The target was a YozE SAM-like domain-containing protein from Mesorhizobium, possibly a single domain of it.

Target sequence: MSPAYRSAAAWIDQALGHLAEAVEQMPDDRFLSEHQAAHDEPRSASVDMVATVFEREWWRRYPGGRDE

Starting nanobody, numbered sequentially along the chain: DVQLVESGGGLVQPGGSLRLSCAASGRTSSIVAMGWFRQAPGKEREFVVAIGKYGVTSDAVSLEGRFTISRDNAKNTVYLQINSLRPEDTAVYYCASIVGFSPRPYRNPENWDYWGQGTLVTVSS

All structures and effects on binding described here were computed, and none was measured experimentally.

The first candidate was S29D+T57D. In the binder, S29 in CDR1 only grazed target H39, and T57 in CDR2 only grazed target W59. The pair was predicted to impair binding severely, and no reliable pose emerged. Such slight contacts did not explain the loss, although added negative charge may have been unwelcome on this acidic target.

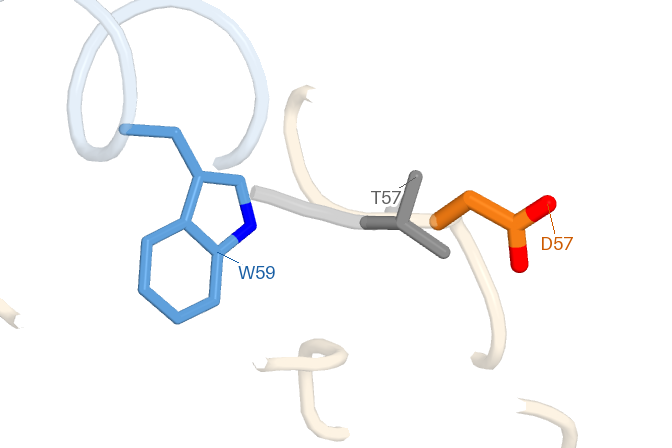
T57D near target W59, overlaid on the earlier pose, with the old side chain gray, the new one orange and target residues blue. Only one of the repeated predictions is pictured each time, with dashes for its possible hydrogen bonds; some don't hold up in repeat predictions, and the text doesn't count them.

F101G+Y106F changed two aromatic residues in CDR3. F101 lay against target H35, Q36, H39 and W58, while Y106 rested on target W59, Y62 and P63 and hydrogen-bonded to the W59 backbone. Computed binding was essentially unchanged, and the starting design stayed. G101 kept only a faint contact with target Q36, and F106 kept its packing without the bond to W59. Binder P103 gained contacts with target F31, H35 and W58, perhaps offsetting these losses and some lost packing at binder A33, A50 and K53.

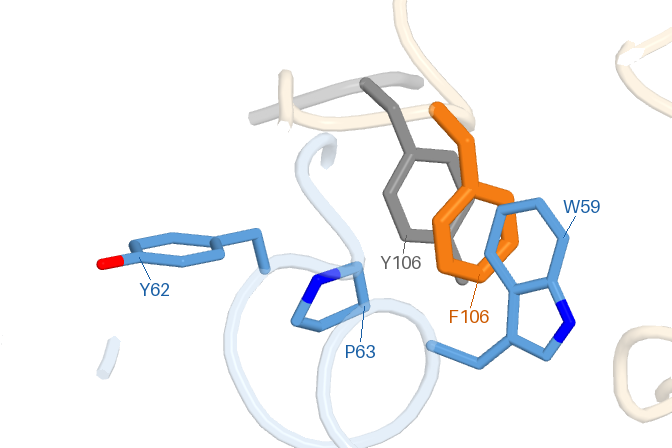
Y106F with target W59, Y62 and P63.

I98D replaced a CDR3 side chain that sat against target W58. By the model, this candidate was far less likely to bind, and it could not be placed with confidence. Aspartate probably removed a hydrophobic contact and put a charge where shedding water would be costly.

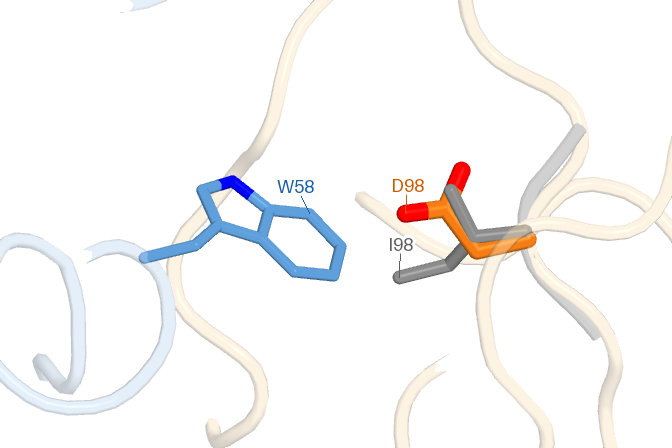
I98D beside target W58, overlaid on the earlier pose.

Next came K53E+S102G. K53 in CDR2 leaned on target H39, hydrogen-bonded to its backbone and made a main-chain bond to target E55. S102 in CDR3 brushed target L32, W58 and Y62. Computed binding fell sharply, leaving no dependable pose. Glutamate may have been repelled by target E55, or glycine may have loosened the loop.

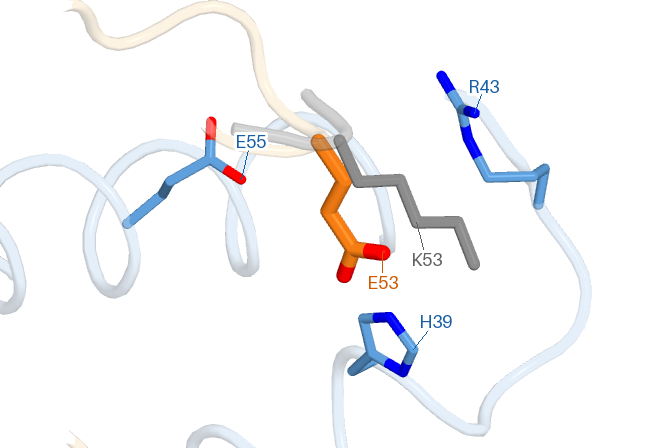
K53E among target H39, R43 and E55, overlaid on the earlier pose.

R104L changed a CDR3 residue in marginal contact with target Y62. It was expected to bind about as well as the starting design and was not kept. Leucine made the same faint contact, suggesting that this side chain contributed little in that pose.

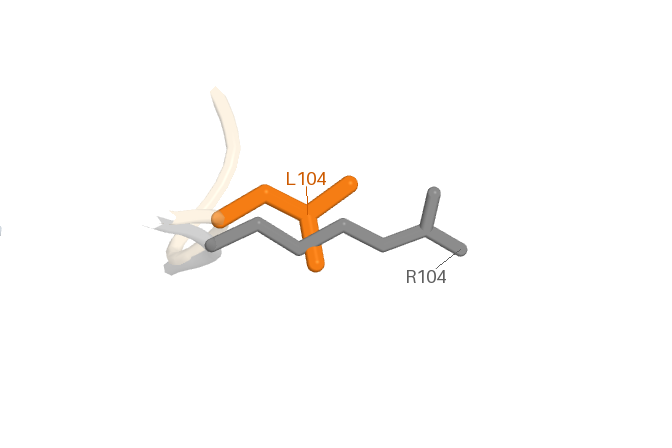
R104L, with no target residue close enough to draw.

F101S removed the CDR3 ring lying against target H35, Q36, H39 and W58. The mutation was predicted to improve binding, and this became the best design so far. S101 hydrogen-bonded to target H35 and Q36, while binder Y54 gained packing on target H39 and a bond to the A38 backbone. A small hydroxyl-bearing side chain apparently suited this polar stretch of helix, offering bonds that neither the ring nor a glycine side chain could supply.

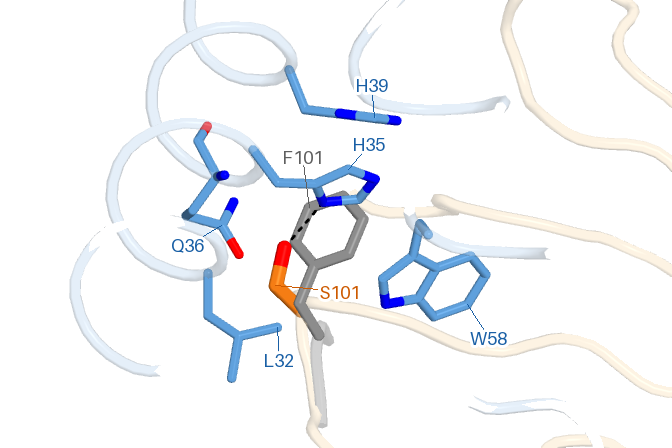
F101S with target L32, H35, Q36, H39 and W58.

On that background, Y54R replaced a CDR2 ring in contact with target A38, H39, R43, D48, A51 and E55. Computed binding went down, and the mutation was dropped. R54 formed a salt bridge with target D48 but came close to the like-charged target R43, and binder K53 lost its bond to the target H39 backbone. Repulsion and the loss of ring packing probably outweighed the new ion pair.

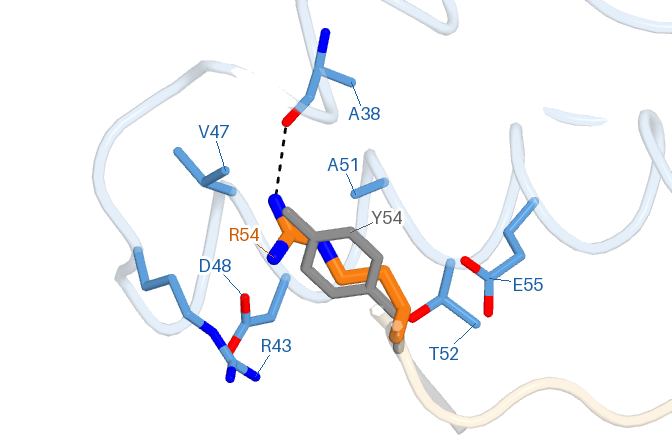
Y54R with target A38, R43, D48, A51 and E55 among the residues drawn.

A50D+Y54L altered the same ring together with A50, a CDR2 residue nestled against target W59. This was expected to be a much weaker binder, and no trustworthy pose was found. A charge against the tryptophan was a plausible cause, though leucine may also have covered the tyrosine's site poorly.

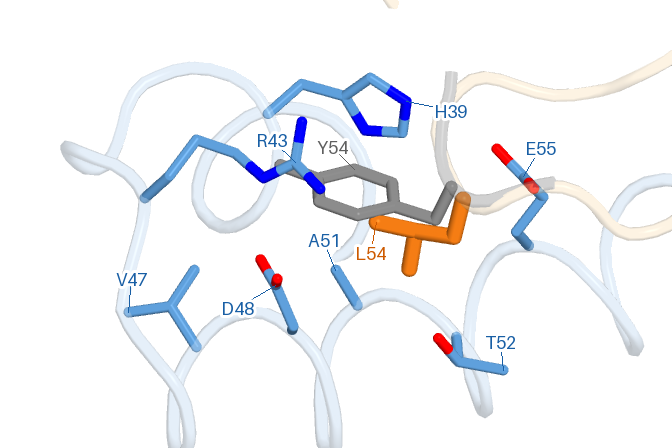
Y54L near target H39, R43, D48 and E55, overlaid on the earlier pose.

G52N+R104W enlarged two binder residues with little contact: G52 in CDR2 skimmed target E55 and W59, and R104 skimmed target Y62. The model made binding far less likely and gave no convincing pose. Position 52 may have lacked room for a side chain, or tryptophan may have disturbed CDR3.

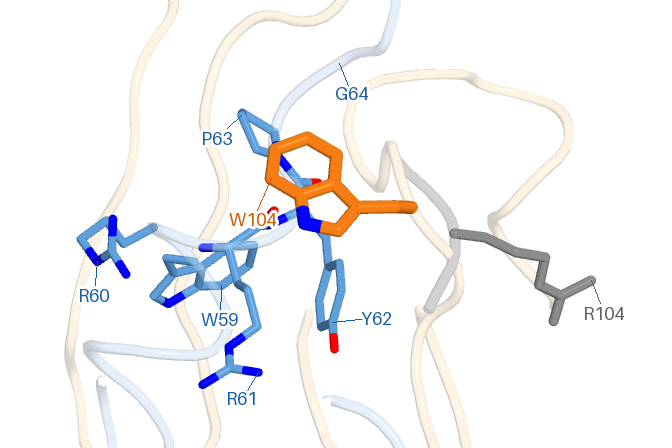
R104W near target residues W59 through G64, overlaid on the earlier pose.

Y54W+R107Q changed the CDR2 ring between target H39 and E55, along with a CDR3 residue that touched target P63 and G64 and bonded to P63 through the main chain. Predicted binding held level, so F101S remained the best design so far. W54 retained much of the packing and hydrogen-bonded to target D48, while Q107 kept the main-chain bond. Another aromatic thus seemed acceptable at 54, and the bond at 107 did not require arginine.

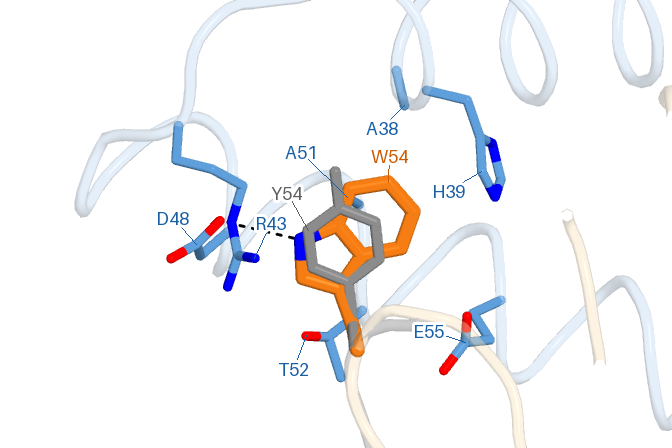
Y54W with target A38, H39, R43, D48, A51, T52 and E55.

T57D was then tried alone, again replacing the threonine that grazed target W59. Computed binding dropped steeply, with no reliable pose. This mutation could therefore have accounted for the first candidate's result without S29D. The contacts did not show why, but charge or a change in CDR2 shape may have mattered.

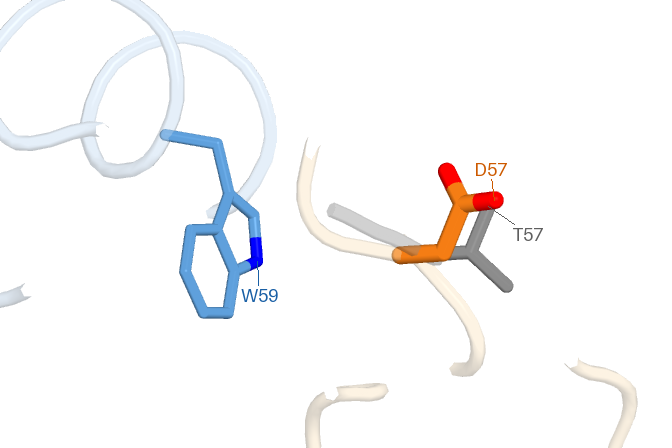
T57D beside target W59.

Y54R+R104W combined two earlier mutations, at the ring contacting target R43 and D48 and the arginine near target Y62. It was predicted to impair binding greatly, and the complex could not be modelled confidently. Y54R alone had done less harm, which cast suspicion on W104, although that mutation was never isolated.

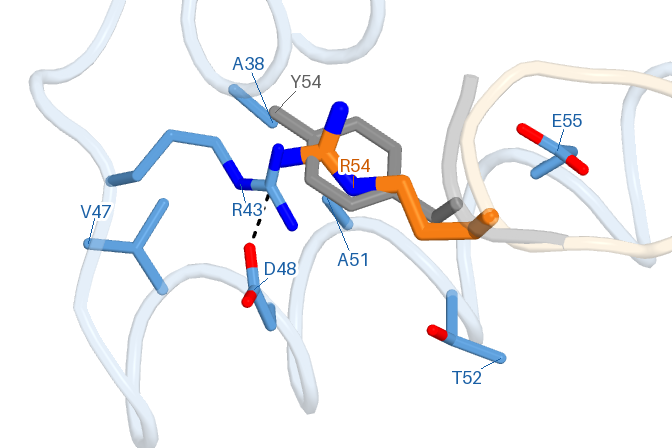
Y54R with nearby target residues including R43, D48 and E55.

In G52L+P105V, the binder glycine near target E55 and W59 was replaced along with a CDR3 proline resting on target G64. The candidate was much less likely to bind, by the model, and had no credible pose. Crowding at 52 would fit both substitutions tried there, but losing the proline's rigidity could also have contributed.

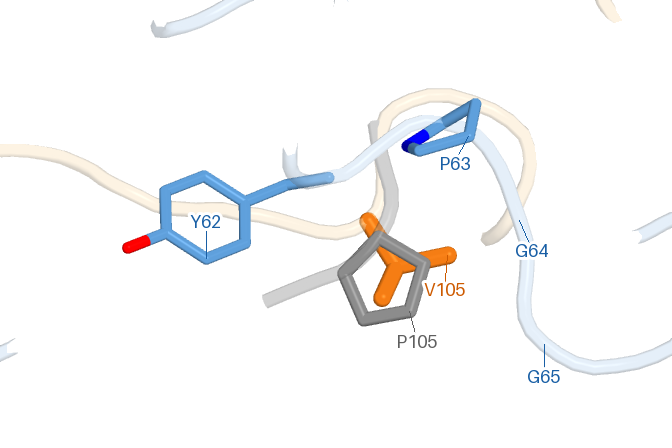
P105V near target Y62, P63, G64 and G65, overlaid on the earlier pose.

P103S+Y106W changed CDR3 where P103 touched target L32 and Y62, and Y106 lay along target W59, Y62 and P63. Computed binding went up, making this the best design so far. S103 made a main-chain hydrogen bond to target W58, W106 lay against target Y62, P63 and G64, and binder R104 gained a salt bridge with target D28. Several hydrogen bonds, including those from binder K53 and Y54 to the target H39 and A38 backbone, were lost. The loop may have settled into a better fit, but neither mutation could be credited alone.

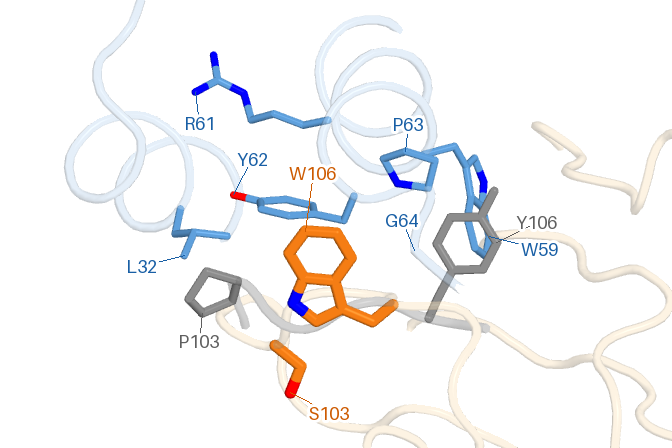
P103S+Y106W with target L32, W59, R61, Y62, P63 and G64.

With both carried forward, Y54P replaced the ring that contacted target H39, R43, D48, A51 and E55 and whose main chain bonded to E55. A far weaker binder was expected, and no confident placement was obtained. Proline lacks both the broad ring and a backbone NH, so it probably disrupted packing and hydrogen bonding together.

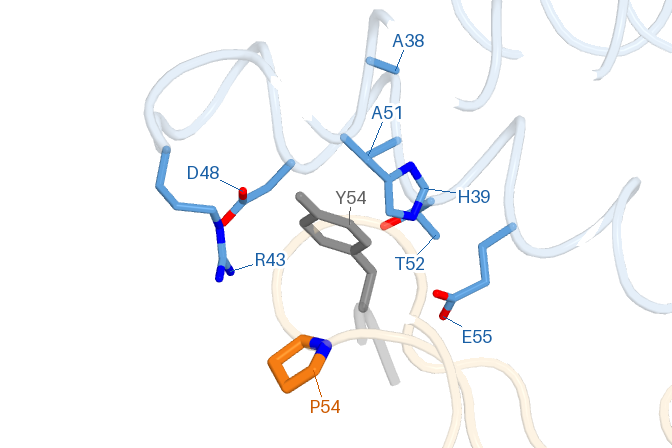
Y54P near target H39, R43, D48 and E55, overlaid on the earlier pose.

V32I+K53A changed a CDR1 residue touching target H39 and W58, and the CDR2 lysine, which by now made only its main-chain bond to target E55. The pair was predicted to improve binding and was kept. I32 lay against target H35 and H39, and A53 preserved the bond to E55. Binder I31 regained a main-chain bond to target H39, and S101 again bonded to target H35 and Q36. Isoleucine may have filled the space by the histidines better, while the lysine side chain appeared dispensable, but their effects were not separated.

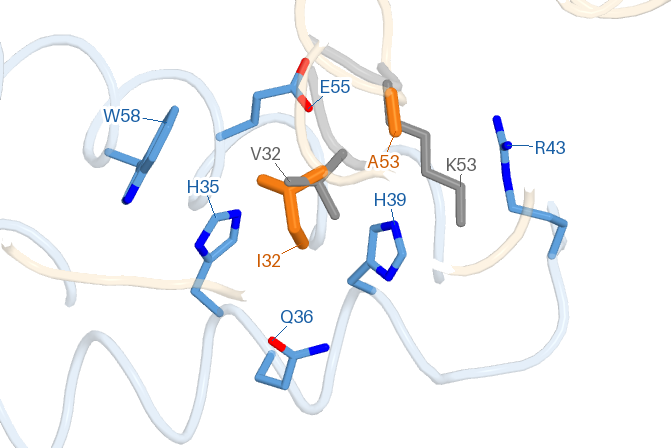
V32I+K53A with target H35, Q36, H39, R43, E55 and W58.

The best design overall was V32I+K53A+F101S+P103S+Y106W. It had a confidently modelled interface and was predicted to bind far better than the starting nanobody.

Final sequence: DVQLVESGGGLVQPGGSLRLSCAASGRTSSIIAMGWFRQAPGKEREFVVAIGAYGVTSDAVSLEGRFTISRDNAKNTVYLQINSLRPEDTAVYYCASIVGSSSRPWRNPENWDYWGQGTLVTVSS

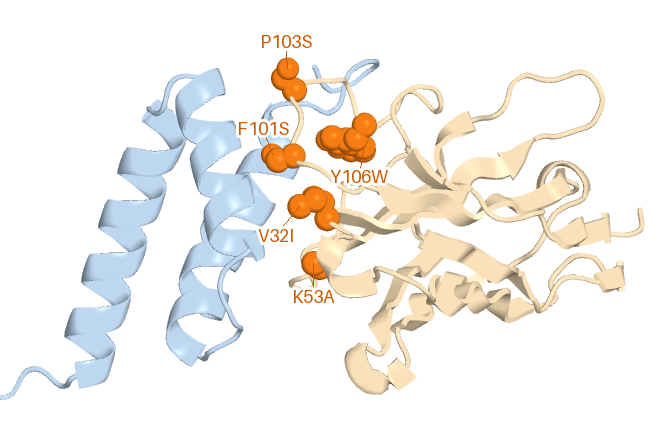
The final complex, with the target pale blue, the binder pale orange and side chains that differ from the start as orange spheres.

For this target, the predictions favored nonpolar cover of its W58 and W59, supplied by binder A33, A50, V56, I98 and W106. Near target H35, Q36 and H39, they favored a small hydrogen-bonding residue at binder position 101, and the best design had an aliphatic side chain at 32. Binder position 54 suited an aromatic ring across the site around target D48 and A51, as did position 106 along target Y62 and P63. Main-chain bonds from binder residues 53 to 56 to target E55, and from 107 to target P63, completed the interface.

The predictions argued against aspartate at binder positions 57 and 98, and against arginine or proline at 54. Acidic residues at 50 or 53, side chains at 52 and tryptophan at 104 also appeared unfavorable, with less certainty because each was tried only alongside another mutation.